Q: How does a nanobody grip a site where greasy side chains on strands lie beside a helix bearing polar and charged ones?

A: It has to cover the hydrocarbon while giving partners to the polar groups it takes out of water. Here the site belongs to an HPF/RaiA family ribosome-associated protein from unclassified Oxalobacteraceae. Every structure and binding verdict that follows is computed, not measured.

Q: The target sequence is: MNLQMVAQDFSLTPSLQDYLQRRLGAAFARVSSRVMRIVVHLRDLNGPRGGCDMACQISVTIPGQPAVVIREVQSDMYKAINAAIKRAAYRARVVTHRRSSPRYAKPDIMPDTSLHSEEPGARD

The starting nanobody, numbered sequentially along its chain, is: QVQLVESGGGLVQAGDSLRVSCAGSGFTSDFNAVGWFRQAPGKEREFVASIGVLNYTNYADSVRGRFTISRDNAESMMYLQMNSLKPEDTAVYYCAAIGRGGPYTFREENVDYWGQGTQVTVSS

Co-folded model of the target and the binder:
């Protein structure tokens, strides 16, 4: 399993990287052998309107299954991360532990492609 | 008892590639992070690369794009592939690990286990 973190218009600090590793490591511990890749996209959607403007998308690649894609938008990045991790881990457990294939995971919404941007910096 | 043993050091010319390895008795996925430090003569030991939870990787700016860290948990091995070597890469390279009970930030003060080091010398 490989974890990747991508930030767009947002600073990916060492403290936040530590937080993500701790939370994702705990949340995916029981399914880690069945997951190929986790990608976390973080973006500050900040515009002149204000409001909920912190986005976290978690994409979980599971061999032989549809990808799990969870997107959360909250006023606070830690709230967006926490909610996205909880939902992604739950969906991953359902997909990997059922005896029959559930119907393909229906992503709530695939985030628009404007959230997908490569940050310069550390890459796996 | 955890022991880390480095190998693969040697003398090479600038521009060459070299792979150093770290073997660990008990070297498993139970570490929060594993990685490499290096120390040149008369200098402080410095971070080189780390691989953490879910194979999340980090690199020092001086080696980013030239060095690649990886691990093989089945073989209890960690590797550092060093490409485009420069004379300033000359140092003793130390394998290091943070135990599962420790923090996730790969910093010298957080390291629980050290190898003995392997010499890498890059001649101009």
């Amino acid at each position: 399993m490989n974890l990747q973190m991508v930030a767009q218009d947002f600073s990916l600090t060492p403290s936040l990287q530590d937080y993500l590793q701790r939370r994702l490591g705990a949340a995916f511990a029981r399914v880690s052998s069945r997951v190929m890749r986790i990608v976390v996209h973080l973006r500050d959607l900040n515009g002149p309107r204000g409001g909920c403007d912190m986005a976290c998308q978690i994409s979980v690649t599971i061999p032989g299954q549809p990808a799990v894609v969870i997107r959360e938008v909250q006023s606070d990045m830690y709230k967006a991360i926490n909610a996205a991790i909880k939902r992604a881990a739950y969906r991953a457990r359902v997909v990997t532990h059922r005896r029959s294939s559930p119907r393909y995971a229906k992503p709530d919404i695939m985030p628009d492609t404007s959230l997908h941007s490569e940050e310069p910096g550390a890459r796996d | 008892q955890v022991q880390l043993v480095e190998s693969g050091g040697g003398l090479v010319q600038a521009g060459d590639s070299l792979r150093v390895s770290c073997a660990g008795s008990g070297f498993t996925s139970d570490f929060n992070a594993v990685g490499w430090f290096r120390q040149a003569p008369g200098k402080e030991r410095e971070f080189v690369a780390s691989i953490g939870v879910l194979n999340y990787t980090n690199y020092a700016d001086s080696v980013r794009g030239r060095f690649t860290i990886s691990r093989d948990n089945a073989e209890s091995m960690m590797y550092l592939q060093m490409n485009s070597l420069k004379p300033e890469d000359t140092a003793v390279y130390y394998c290091a690990a943070i135990g599962r009970g420790g923090p996730y930030t790969f910093r010298e003060e957080n390291v629980d286990y050290w190898g003995q080091g392997t010499q890498v010398t890059v001649s101009s």

How do they meet?

A: In the binder's CDR2 loop, Leu54 rests against the target's Met1, Leu3, Leu24 and Gly25 and pairs backbones with Leu3. Val53 and Asn55 hydrogen-bond to the target's Gln21 and Met1, while Tyr56 covers its Leu3, Met5, Gln17 and Gln21. In CDR3, Tyr104 lies against the target's Asp18 and Arg22, and Thr105 hydrogen-bonds to Asp18. Each step edits the binder and is compared with the parent, the best design so far.

Q: What does Arg100Lys do in CDR3?

A: It outperforms the starting design in silico and becomes the parent. Both side chains are positive and neither touches the target steadily, so the contacts do not explain the gain.

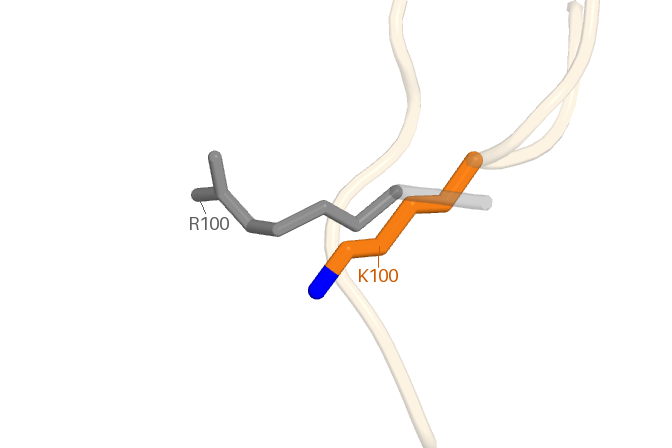
Arg100Lys, with no target residue near enough to draw; close-ups show old side chains in gray, new ones in orange and target residues in blue. These views use one predicted model apiece and draw its polar contacts as dashes; the text counts only contacts that most of the models share.

Q: What about Thr105Met, further along that loop?

A: It underperforms badly in silico and is dropped. The parent's Thr105 hydrogen-bonds to the backbone of the target's Pro14, whereas the variant has no reliable binding pose. Methionine is longer and lacks a hydroxyl, which probably suits this polar spot poorly.

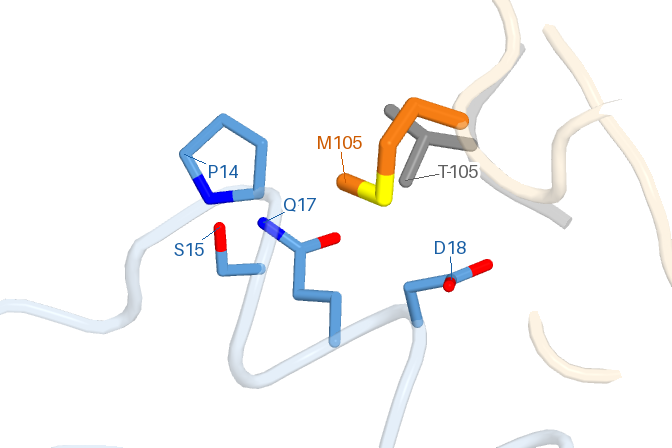
Thr105Met laid onto the parent's pose, near target Pro14, Gln17 and Asp18.

Q: How does Tyr56Leu+Arg107Lys fare?

A: The pair is predicted to destabilize the complex severely, so the parent stays. Tyr56 covers the target's Leu3, Met5, Gln17 and Gln21 and hydrogen-bonds to Gln17, while CDR3's Arg107 only grazes Pro14. The variant cannot be placed with confidence. Losing the ring is a plausible cause, but the edits are not separated here.

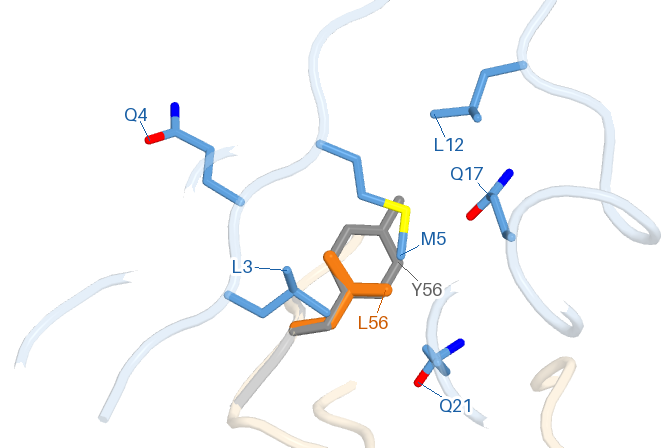
Tyr56Leu laid onto the parent's pose, near target Leu3, Met5, Gln17 and Gln21.

Q: And Leu54Ile+Tyr104Met?

A: In silico it underperforms by a wide margin and is discarded. Ile54 keeps leucine's neighbours and backbone pairing. Met104 still meets the target's Asp18 and Arg22 but gives up Gln21, while the binder's Thr105 settles against Pro14. A flexible chain may cover the helix less well than a flat ring, though either edit could be responsible.

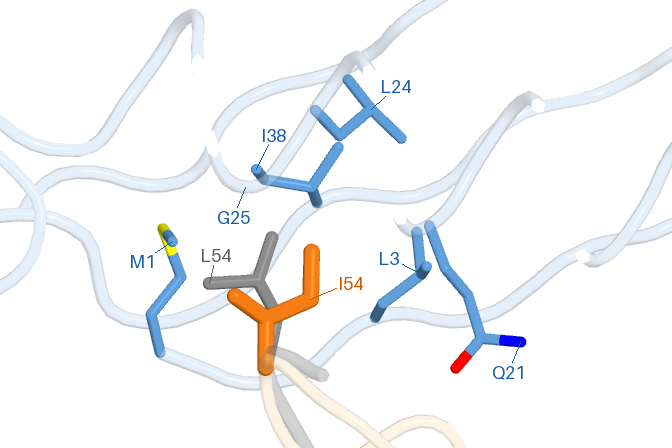
Leu54Ile among target Met1, Leu3, Leu24 and Gly25.

Q: What happens with Asn58Arg in CDR2?

A: It ties with the parent in silico and is not kept. Asn58 brushes the target's Gln17, and the longer arginine reaches it with a hydrogen bond. That bond may merely repay the cost of displacing water and ordering a flexible side chain.

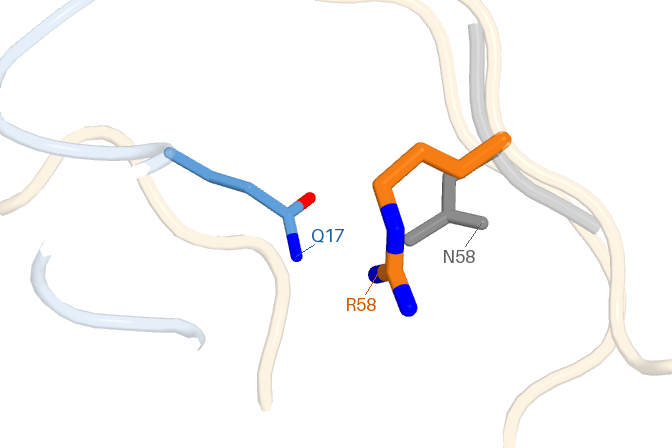
Asn58Arg beside target Gln17.

Q: What does Leu54Ile do alone?

A: It is predicted to destabilize the complex, and leucine stays. Isoleucine touches the same target residues, but the backbone hydrogen bonds from the binder's Val53 to Gln21 and Tyr104 to Asp18 disappear, although Thr105 gains a bond to Asp18. Branching closer to the backbone may shift how the binder sits. The loss is smaller than with the pair, suggesting that Tyr104Met added to the damage there.

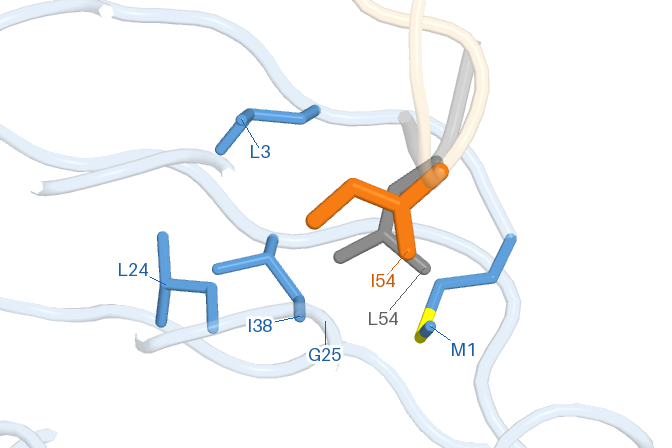
Leu54Ile with target Met1, Leu3, Leu24, Gly25 and Ile38.

Q: Where does Pro103Arg+Glu108Leu lead, with both edits in CDR3?

A: This step is predicted to stabilize the complex, and both edits enter the parent. Pro103 hardly reaches the target's Asp18, whereas Arg103 forms a salt bridge with it, and the binder's Thr105 gains a hydrogen bond there too. Position 108 has no lasting contact before or after. In CDR2, Asn55 lets go of the target's Asn2, and Tyr56 no longer rests on Gln17. Charge pairing is an attractive explanation, but this step cannot divide the credit.

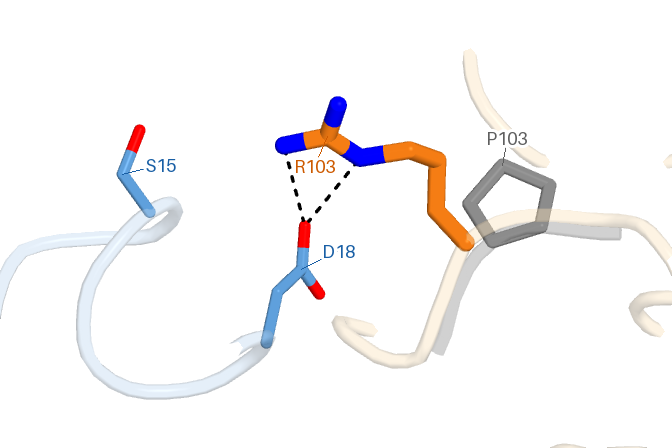
Pro103Arg near target Ser15 and Asp18.

Q: What comes of Tyr104Glu+Thr105Tyr?

A: It underperforms drastically in silico and is set aside. The parent's Tyr104 lies along the target's Asp18, Gln21 and Arg22, and Thr105 hydrogen-bonds to Pro14 and Asp18. No convincing pose remains. Glutamate may be repelled by Asp18, and tyrosine may be too bulky for threonine's place.

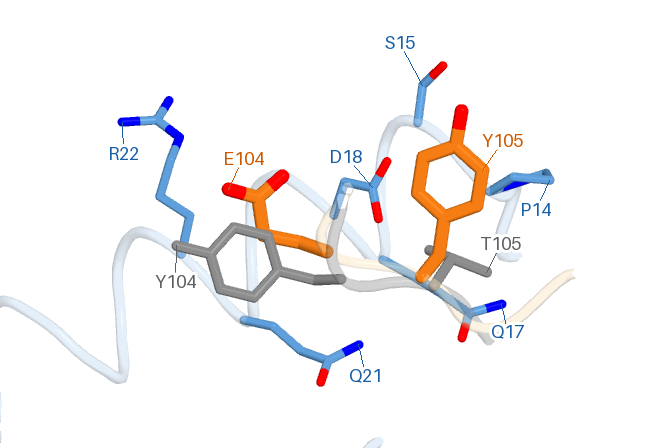
Tyr104Glu+Thr105Tyr laid onto the parent's pose, near target Pro14, Asp18, Gln21 and Arg22.

Q: How about Val53Ile+Arg103Pro?

A: The prediction is a less stable complex, so neither edit is kept. Ile53 still leans on the target's Gln21 but lacks valine's backbone hydrogen bond to it, and proline gives up the Asp18 salt bridge. The binder's Asn55 regains its hold on Asn2, apparently too little to compensate.

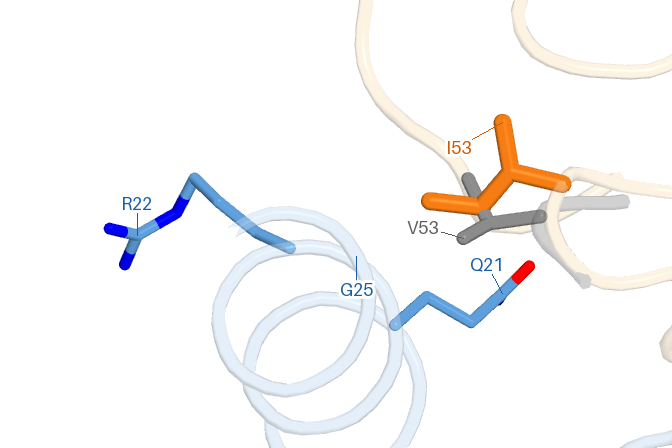
Val53Ile near target Gln21, Arg22 and Gly25.

Q: And Arg103Pro by itself?

A: This also underperforms in silico, leaving arginine in place. The salt bridge with the target's Asp18 shrinks to a glancing touch, while the binder's Asn55 returns to Asn2. Since Leu108 is still present, this isolates a benefit from Arg103, probably through its charge. Any separate cost of Val53Ile remains uncertain.

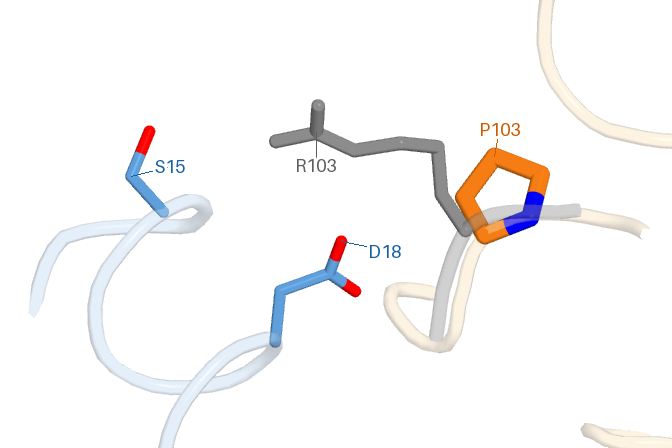
Arg103Pro beside target Ser15 and Asp18.

Q: What does Thr57Ile do in CDR2?

A: It outperforms the parent in silico and takes its place. Threonine has no persistent target contact, while isoleucine just brushes the target's Leu3, and the binder's Asn55 recovers a hydrogen bond to Asn2. So faint a touch explains little; the greasier side chain may help by settling the loop.

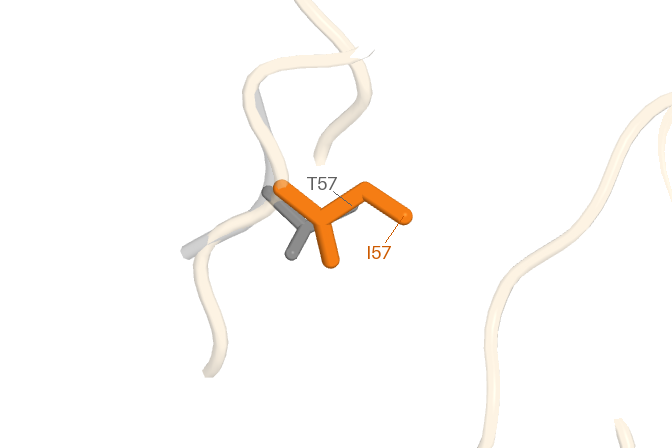
Thr57Ile, with no target residue close enough to be drawn.

Q: What about Tyr56Leu alone?

A: It is predicted to destabilize the complex and is not adopted. Like tyrosine, leucine contacts the target's Leu3, Met5 and Gln21, but the binder's Val53 loses its backbone hydrogen bond to Gln21. The ring may fill this space in a way that holds the neighbouring backbone in position.

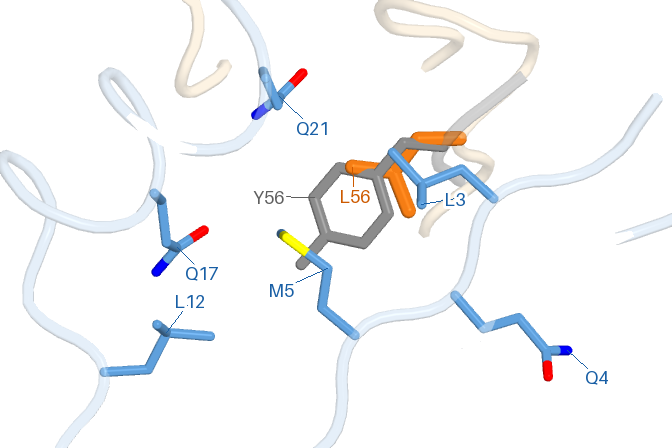
Tyr56Leu with target Leu3, Met5, Gln17 and Gln21.

Q: How does Thr105Arg fare?

A: A steep loss of stability is predicted, and threonine remains. Thr105 hydrogen-bonds to the target's Pro14 backbone and to Asp18, whereas the arginine variant finds no dependable pose. A positive charge near Asp18 is evidently not enough. As with methionine, the likely trouble is a long side chain where a short one fits.

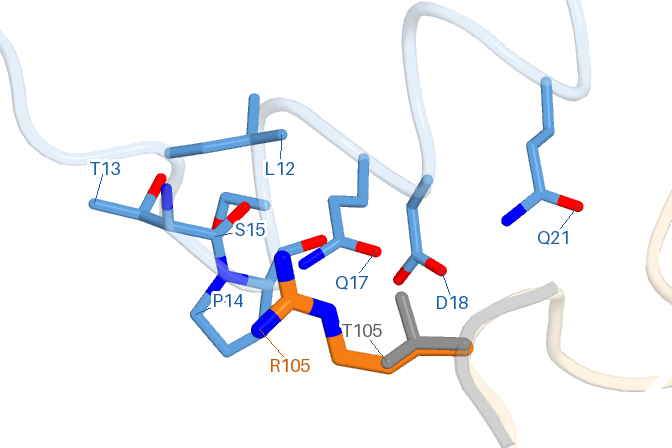
Thr105Arg laid onto the parent's pose, near target Pro14, Gln17 and Asp18.

Q: And Tyr56Met+Thr105Val?

A: The pair underperforms in silico, so the parent is unchanged. Met56 keeps tyrosine's neighbours, but the bond from the binder's Val53 to Gln21 again disappears. Val105 rests against the target's Gln17 and Asp18 and keeps its backbone bond to Asp18, yet loses threonine's other hydrogen bonds. A pose survives, consistent with position 105 needing a small residue, but the loss cannot be assigned to either edit.

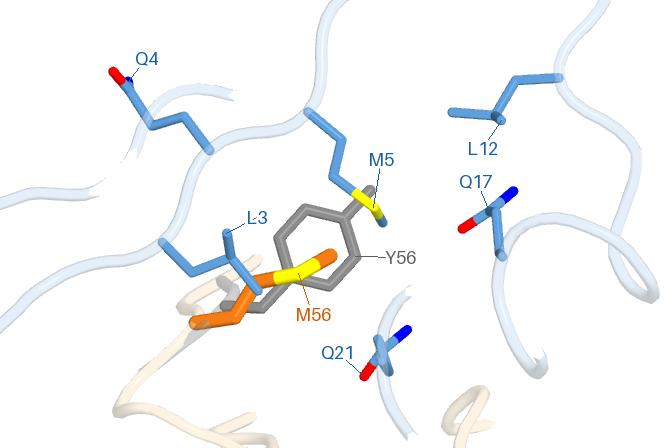
Tyr56Met near target Leu3, Met5, Gln17 and Gln21.

Q: What does Arg103Tyr give?

A: It gives a complex predicted to be less stable, and is dropped. Arginine both leans on the target's Asp18 and pairs with its charge, while tyrosine scarcely touches it. Together with the proline result, this suggests that positive charge matters here more than bulk.

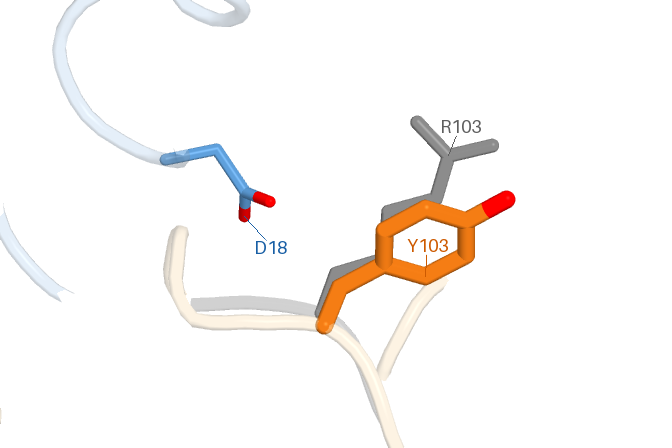
Arg103Tyr beside target Asp18.

Q: What happens with Tyr56Trp?

A: Tryptophan underperforms tyrosine in silico and is not carried forward. It keeps the target's Leu3, Met5 and Gln21 and adds Gln17. The binder's Tyr104 also gains a backbone hydrogen bond to Gln21, and Thr105 nestles against Pro14. These added contacts do not explain a loss; tyrosine's shape may simply fit better than either smaller or larger replacements.

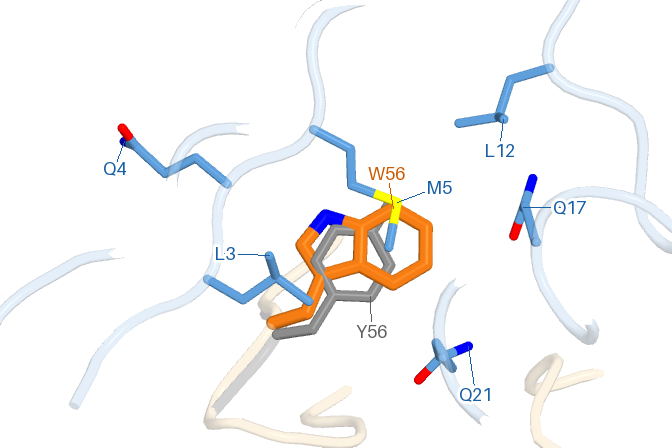
Tyr56Trp among target Leu3, Met5, Gln17 and Gln21.

Q: And Leu54Trp+Tyr56Leu?

A: This step is predicted to destabilize the complex greatly and is discarded. The parent's Leu54 and Tyr56 together cover the patch around the target's Leu3, but the variant has no trustworthy pose. Tyr56Leu alone keeps a pose on this parent, so Trp54 probably adds the further damage by crowding leucine's niche.

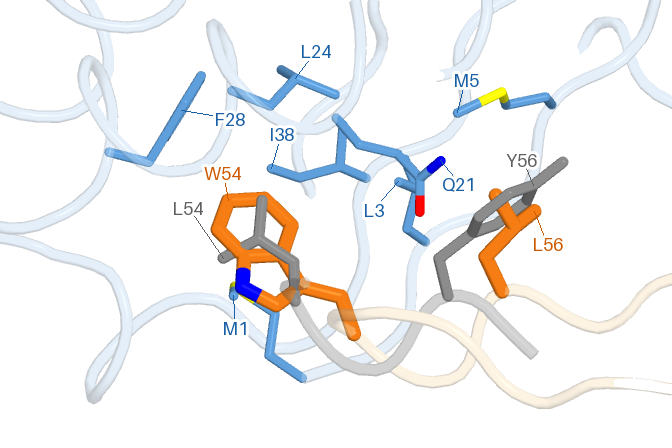
Leu54Trp+Tyr56Leu laid onto the parent's pose, near target Met1, Leu3, Met5 and Leu24.

Q: Which design is best overall?

A: The one carrying Thr57Ile+Arg100Lys+Pro103Arg+Glu108Leu. It far outperforms the start in silico, with a confidently predicted interface.

Its sequence is: QVQLVESGGGLVQAGDSLRVSCAGSGFTSDFNAVGWFRQAPGKEREFVASIGVLNYINYADSVRGRFTISRDNAESMMYLQMNSLKPEDTAVYYCAAIGKGGRYTFRLENVDYWGQGTQVTVSS

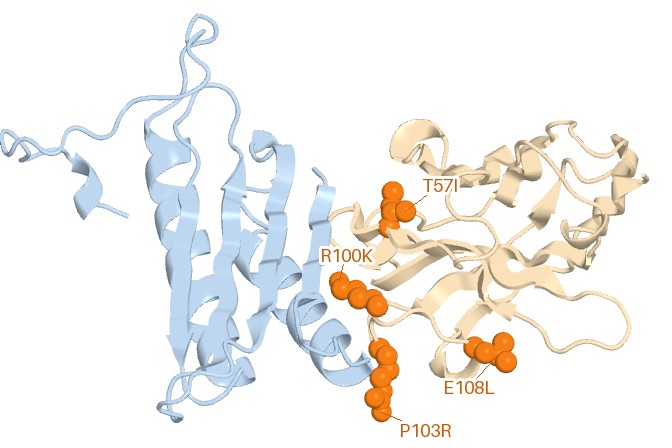
The final complex, with the target pale blue, the binder pale orange and side chains that differ from the start as orange spheres.

Q: What does this target want from a binder?

A: Over the target's greasy patch around Leu3, the predictions favor leucine at binder position 54, paired backbone to backbone with Leu3, and tyrosine at 56, spanning Leu3, Met5 and Gln21. Alongside them, the binder's Val53 and Asn55 hydrogen-bond to Gln21 and Asn2.

Around the target's Asp18, they favor positive arginine at 103 and small, hydroxyl-bearing threonine at 105. Tyrosine at 104 covers Asp18, Gln21 and Arg22, though it is never edited alone. Ile57 and Lys100 help for less evident reasons, and Leu108's own contribution is unknown.

They disfavor long side chains at 105, neutral replacements at 103, and reshaping 54 or 56. Extra contacts alone are no assurance of better predicted binding; the models reward a close fit to the greasy patch and suitable partners for Asp18.